Client: The target is a flagellar brake protein from Priestia, possibly just one domain of it: MIKAGMRLTLESGHRESTLQQTYRCKVVEFTEDVIYISYPLNEETQRSAFLLKGTKLLATFIGYNQNVYTFPTEVTGREIKGMPVVKLFYPGDKKLKSIQRRNFSVCRLQ

The starting binder is a nanobody, numbered sequentially along its chain: DVQLVESGGGLVQPGGSLRLSCAASESIIGLVMMAWYRQGPGEQRELVAVIFRDGETLYADSVKGRFTISRDNAKNMVYLLMSNLRPEDTAVYYCNRGADGPWGQGTQVTVSS

A model of the two together, with the target as the first chain:
């Protein structure tokens, strides 16, 4: 389901969304139960995020079928894959949750 | 924005050592990472070493065990200690705050027998 080049949105877990931070990144590589991502950019500040090992996140991506999927994940480390990357735990396809998408695919010619 | 100036390069024999320095114009303590890159003749620029704000370091496989990245936050300096140098380490070395520019002029390291 996940492939290199896909965009991920990451959300850090504050129960009250006013303190929630959102990051964007790209999948650099996916092997087994590890997702390697480009160093996340904080969407508010546009600066690289300093994410500690053990940070829990909610990842969101758009699948090839244009459905939106979310899954829980965790920062497990850092690595070099031609560039600095962050390692995320992939909990398996069974943990993907599809979100009903309200988008412009239903808005004809708008 | 942070200006970065590399120094310490030179000509060295195989097996030799050099320490490169990167002087920053501003405090580096808050930066997520600092990195060294290199570009050999006719090659693309490649990531060599990274040091993160929490002190963790990472190295390209080609330099593991031979190179050591470090930083001195009080002096706004980042270092690359290169040991057991090989001809294939010949390159212009650049420091950077991550994967993107701006890039400095770099410092030339030449390893020649």

Where do they meet?

Consultant: At target strand residues Arg78, Glu79, Ile80 and Pro84, and loop residues Tyr39, Ser48, Ala49, Phe50, Leu52, Gly82 and Met83. All structures and outcomes here are computed, and none is measured. Each mutant carries swaps in the binder and is compared with the reference, the best design so far.

Client: Is the Leu31Ala, Asp100Glu mutant predicted to bind more strongly?

Consultant: No, it appears comparable, so neither swap is kept. Position 31 in CDR1 has no stable contact either way. Glu100 in CDR3 gains a hydrogen bond to target Ser48, with no evident benefit.

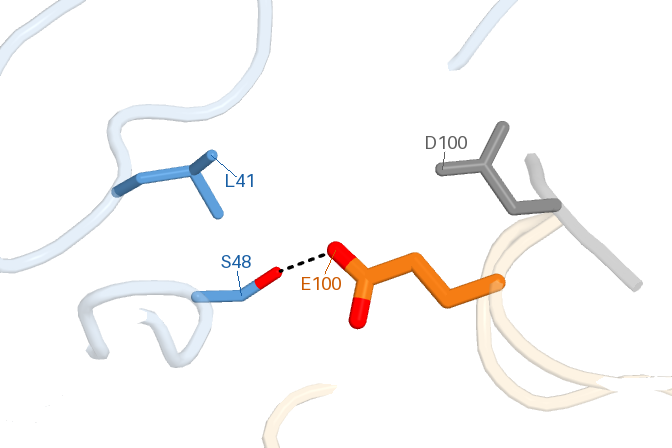
Asp100Glu near target Leu41 and Ser48, with the old side chain gray, the new one orange and the target blue. These views use one predicted model apiece and draw its polar contacts as dashes; the text counts only contacts that most of the models share.

Client: Does Asp54Gln with Leu58Asn favour binding or disfavour it?

Consultant: The prediction strongly disfavours it, and no reliable pose emerges. In the reference's CDR2, Asp54 touches target Phe50 and forms a salt bridge with Arg78, while Leu58 lies against target Arg78, Glu79 and Ile80. Losing either the charge or the hydrophobic contact could be responsible.

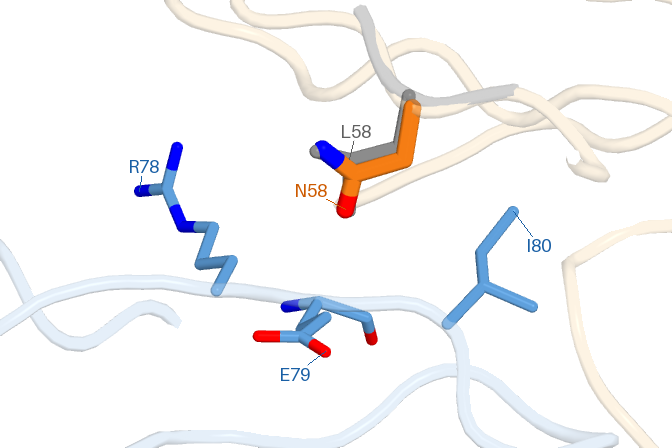
Leu58Asn overlaid on the reference pose, beside target Arg78, Glu79 and Ile80.

Client: Do Val50Met and Leu58Ile weaken the interaction?

Consultant: Yes, severely in the model, which cannot settle on a complex. Both CDR2 positions normally touch target Ile80. The replacements are still hydrophobic, suggesting that shape matters, but their effects cannot be separated.

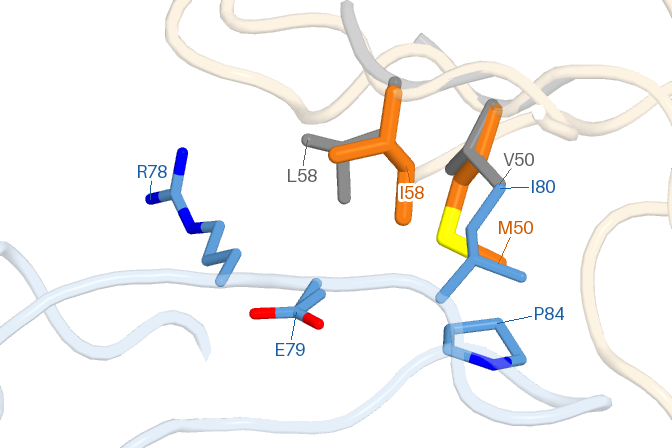
Val50Met and Leu58Ile overlaid on the reference pose, with target Arg78, Glu79, Ile80 and Pro84.

Client: What's Leu58Val likely to do to binding?

Consultant: Likely diminish it greatly, leaving the docking uncertain. Valine is shorter and branches nearer the backbone, so it may miss leucine's fit against the target's Arg78 to Ile80 strand.

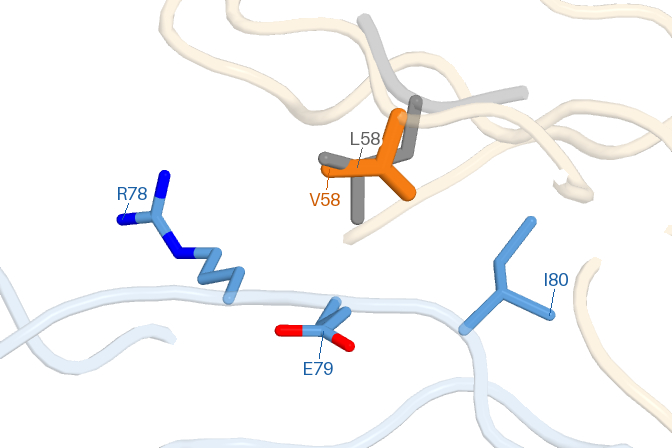
Leu58Val beside target Arg78, Glu79 and Ile80.

Client: Would Val50Leu with Phe52Gly make the binder better?

Consultant: Probably not; it looks far worse, with no dependable placement. The binder's Phe52, in CDR2, rests against target Tyr39 and Arg78. Glycine removes that ring, while leucine adds bulk where valine meets target Ile80. Either could hurt.

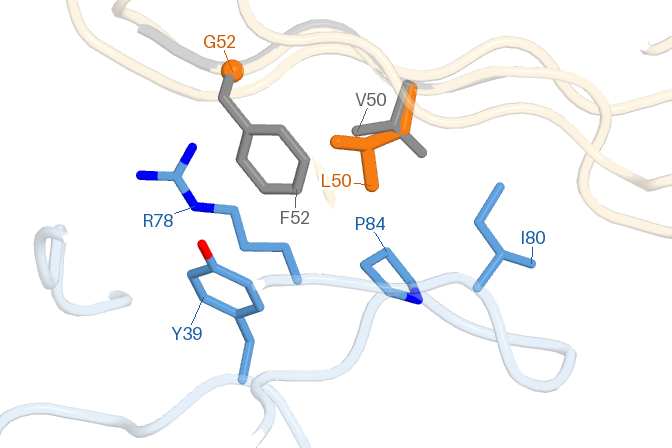
Val50Leu and Phe52Gly overlaid on the reference pose, with target Tyr39, Arg78, Ile80 and Pro84.

Client: Is Phe52Ile alone predicted to bind more strongly?

Consultant: No, it appears to bind far more weakly, and its pose is unresolved. A flat aromatic ring suits tyrosine and arginine neighbours, and isoleucine, though hydrophobic, presumably cannot replace that surface.

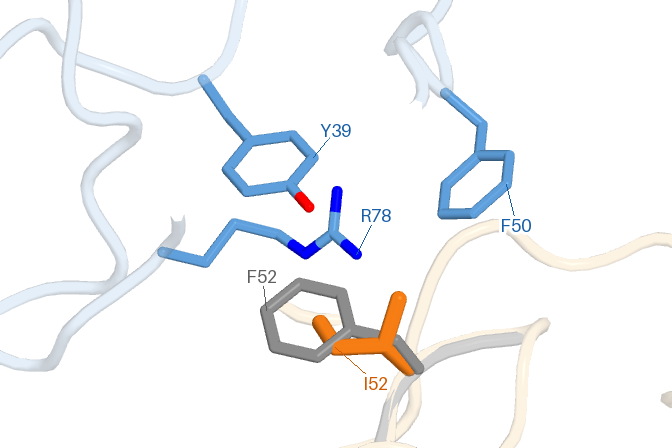
Phe52Ile among target Tyr39, Phe50 and Arg78.

Client: Which way does Val32Ile move binding?

Consultant: Sharply downward in the prediction, with no convincing complex. Val32 in CDR1 nestles against target Tyr39, Ser48, Ala49 and Phe50. There may be no room for even one more carbon.

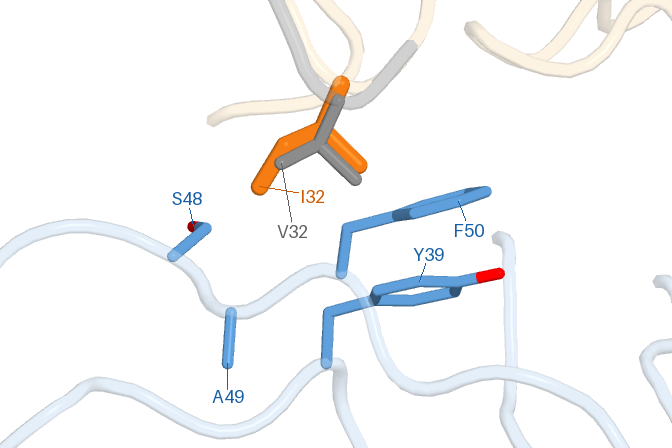
Val32Ile with target Tyr39, Ser48, Ala49 and Phe50.

Client: Do Arg53Phe and Tyr59Arg weaken the interaction?

Consultant: Yes, the modelled interaction is much weaker and its geometry uncertain. In CDR2, Arg53 normally leans on target Phe50, while Tyr59 only grazes target Ile80. The change at 53 is the more obvious suspect, but this pair cannot establish that.

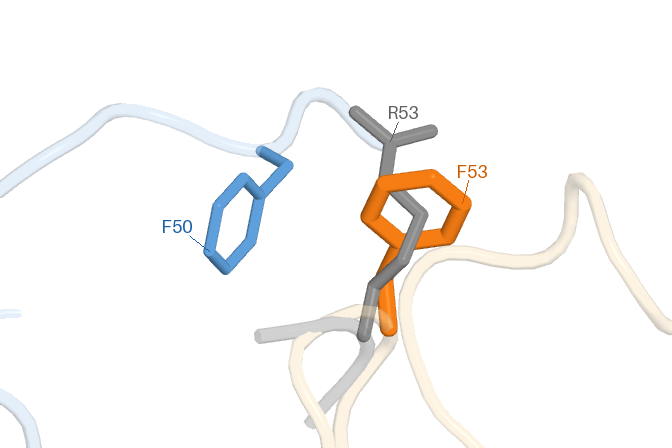
Arg53Phe beside target Phe50.

Client: What's Arg53Glu likely to do?

Consultant: Likely reduce binding drastically; the model finds no trustworthy pose. A long, positive side chain can interact well with an aromatic face like target Phe50, and neither glutamate nor phenylalanine offers that combination.

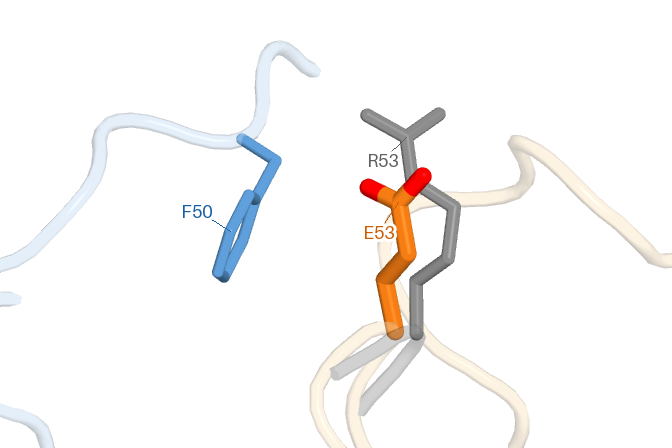
Arg53Glu beside target Phe50.

Client: Would Leu31Ala with Ala99Gln improve the binder?

Consultant: Probably, yes, and this mutant becomes the reference. In CDR3, Ala99 only brushes target Pro84, whereas the longer glutamine packs against it. That plausibly helps, though Ala31, which makes no lasting contact, could contribute indirectly.

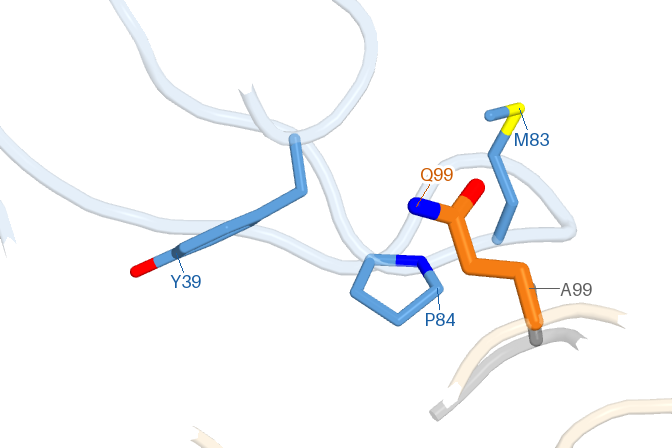
Ala99Gln with target Tyr39, Met83 and Pro84.

Client: Is the Asp100Glu, Gly101Pro mutant predicted to bind more strongly?

Consultant: No, it appears to bind more weakly. Neither CDR3 position holds the target before or after, but Gln99 loses its contact with target Pro84, perhaps because the loop changes shape.

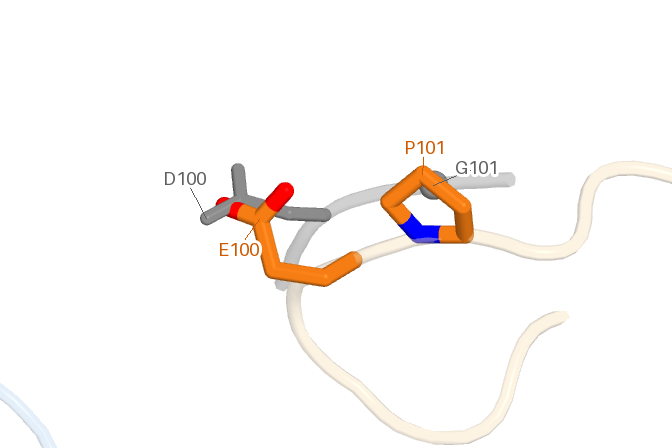
Asp100Glu and Gly101Pro, with no target residue close enough to draw.

Client: Does Leu58Gly favour binding or disfavour it?

Consultant: It heavily disfavours predicted binding and leaves the pose undefined. Glycine has no side chain to lay along target Arg78 to Ile80, which again suggests that leucine's fit matters.

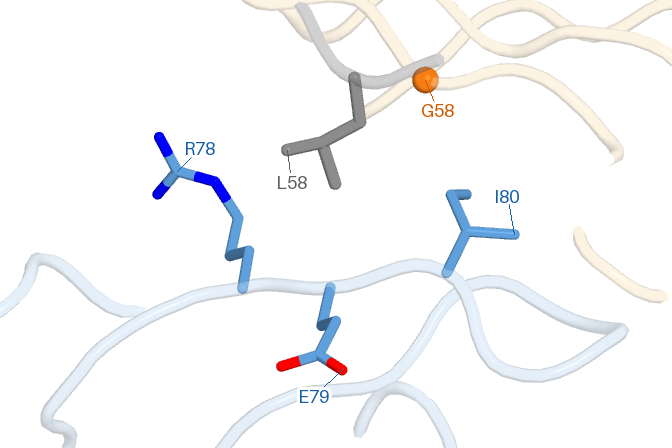
Leu58Gly beside target Arg78, Glu79 and Ile80.

Client: Do Glu56Tyr and Tyr59Val weaken the interaction?

Consultant: Yes, they are expected to weaken it. Glu56 in CDR2 forms a salt bridge with target Arg78, and tyrosine merely rests against that arginine. Position 59 skims target Ile80 either way, so the lost charge is the likelier cause, though it is not isolated.

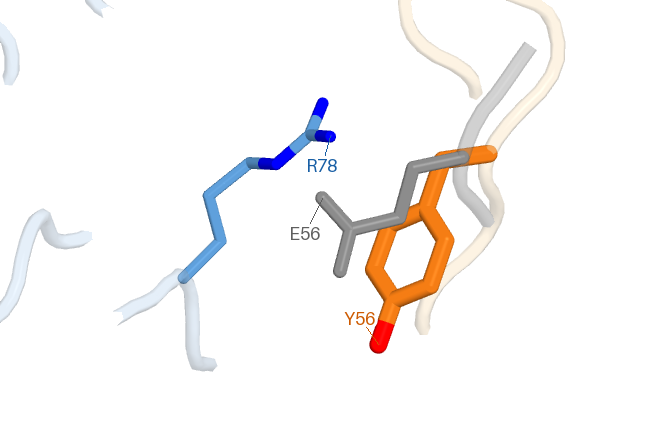
Glu56Tyr beside target Arg78.

Client: What's Gly101Pro likely to do by itself?

Consultant: Likely diminish binding greatly. Neither residue keeps hold of the target, so contacts don't explain this. Proline may restrict a backbone shape that CDR3 needs, although it is unclear why the drop is smaller alongside Asp100Glu.

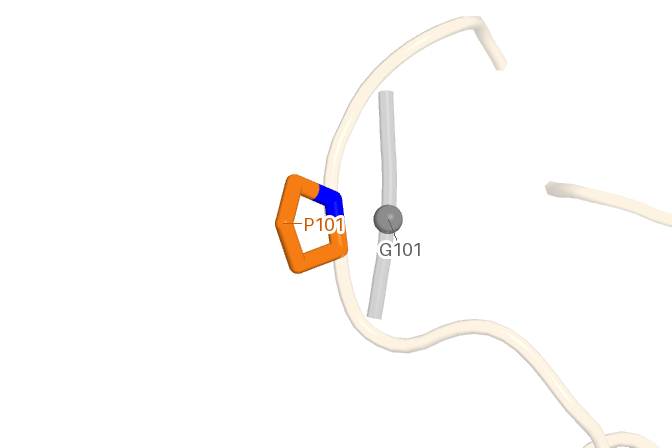
Gly101Pro, with no target residue close enough to draw.

Client: Would Ile29Ala with Thr57Ile make the binder better?

Consultant: Probably, yes, and both swaps join the reference. Neither position 29 in CDR1 nor 57 in CDR2 has a persistent target contact before or after, so the predicted gain has no direct explanation.

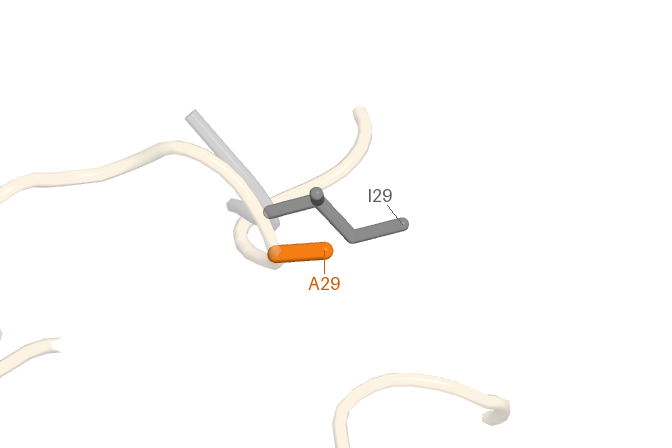
Ile29Ala, with no target residue close enough to draw.

Client: Is the Asp54Gly, Gln99Tyr mutant predicted to bind more strongly?

Consultant: No, it appears far weaker, without a credible pose. In the current reference, Gln99 touches target Tyr39 and Pro84 and hydrogen-bonds to Tyr39's backbone. Tyrosine may be too bulky there, while Gly54 gives up the salt bridge to target Arg78. Either could account for it.

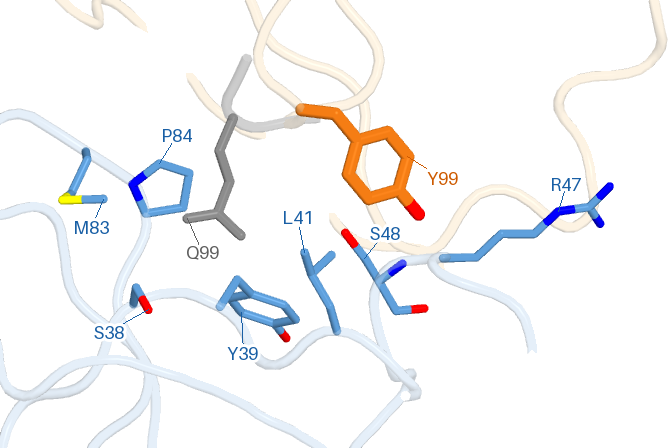
Gln99Tyr overlaid on the reference pose, with target residues including Tyr39, Ser48, Met83 and Pro84.

Client: Does Gly98Asp favour binding or disfavour it?

Consultant: The prediction favours it, and the swap is kept. Gly98 in CDR3 has no regular contact, whereas Asp98 makes a backbone hydrogen bond to target Ser48. Gln99 loses its Tyr39 contacts but stays against Pro84. The benefit may come from repositioning the loop rather than from the charge.

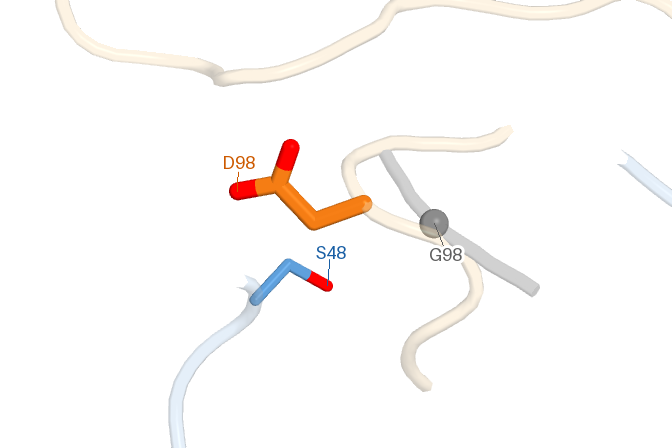
Gly98Asp beside target Ser48.

Client: Which design is best overall?

Consultant: That one, which carries Ile29Ala, Leu31Ala, Thr57Ile, Gly98Asp and Ala99Gln. It is predicted to be far better than the start, with a confidently modelled interface: DVQLVESGGGLVQPGGSLRLSCAASESIAGAVMMAWYRQGPGEQRELVAVIFRDGEILYADSVKGRFTISRDNAKNMVYLLMSNLRPEDTAVYYCNRDQDGPWGQGTQVTVSS

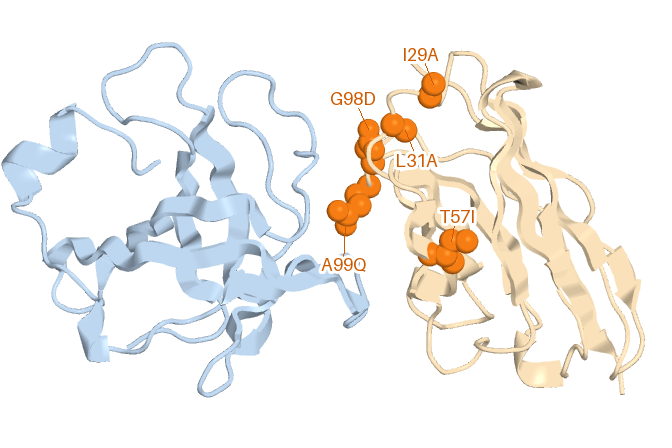
The final complex, with the target pale blue, the binder pale orange and the changed side chains as orange spheres.

Client: What does this target want from a binder?

Consultant: The predictions favour keeping the central contacts as they are. That means a compact Val32 against target Tyr39 and Ser48 to Phe50, an aromatic Phe52 against target Tyr39 and Arg78, a long, positive Arg53 on target Phe50, and leucine's particular shape at 58.

They also favour acidic residues at 54 and 56 for target Arg78, and valine at 50 for target Ile80, though these are changed only in paired swaps. The binder's Met33 and framework Leu47 supply hydrophobic contact around target Pro84, but are never varied.

The predicted gains accompany changes around that centre: Gln99 reaching target Pro84, Asp98 with its backbone bond to target Ser48, and paired swaps at 29, 31 and 57, away from direct contact. The models argue against extra bulk at 32, losing the ring at 52, an acid at 53, shortening 58, or proline at 101. Even a conservative swap in the centre can carry a large predicted cost.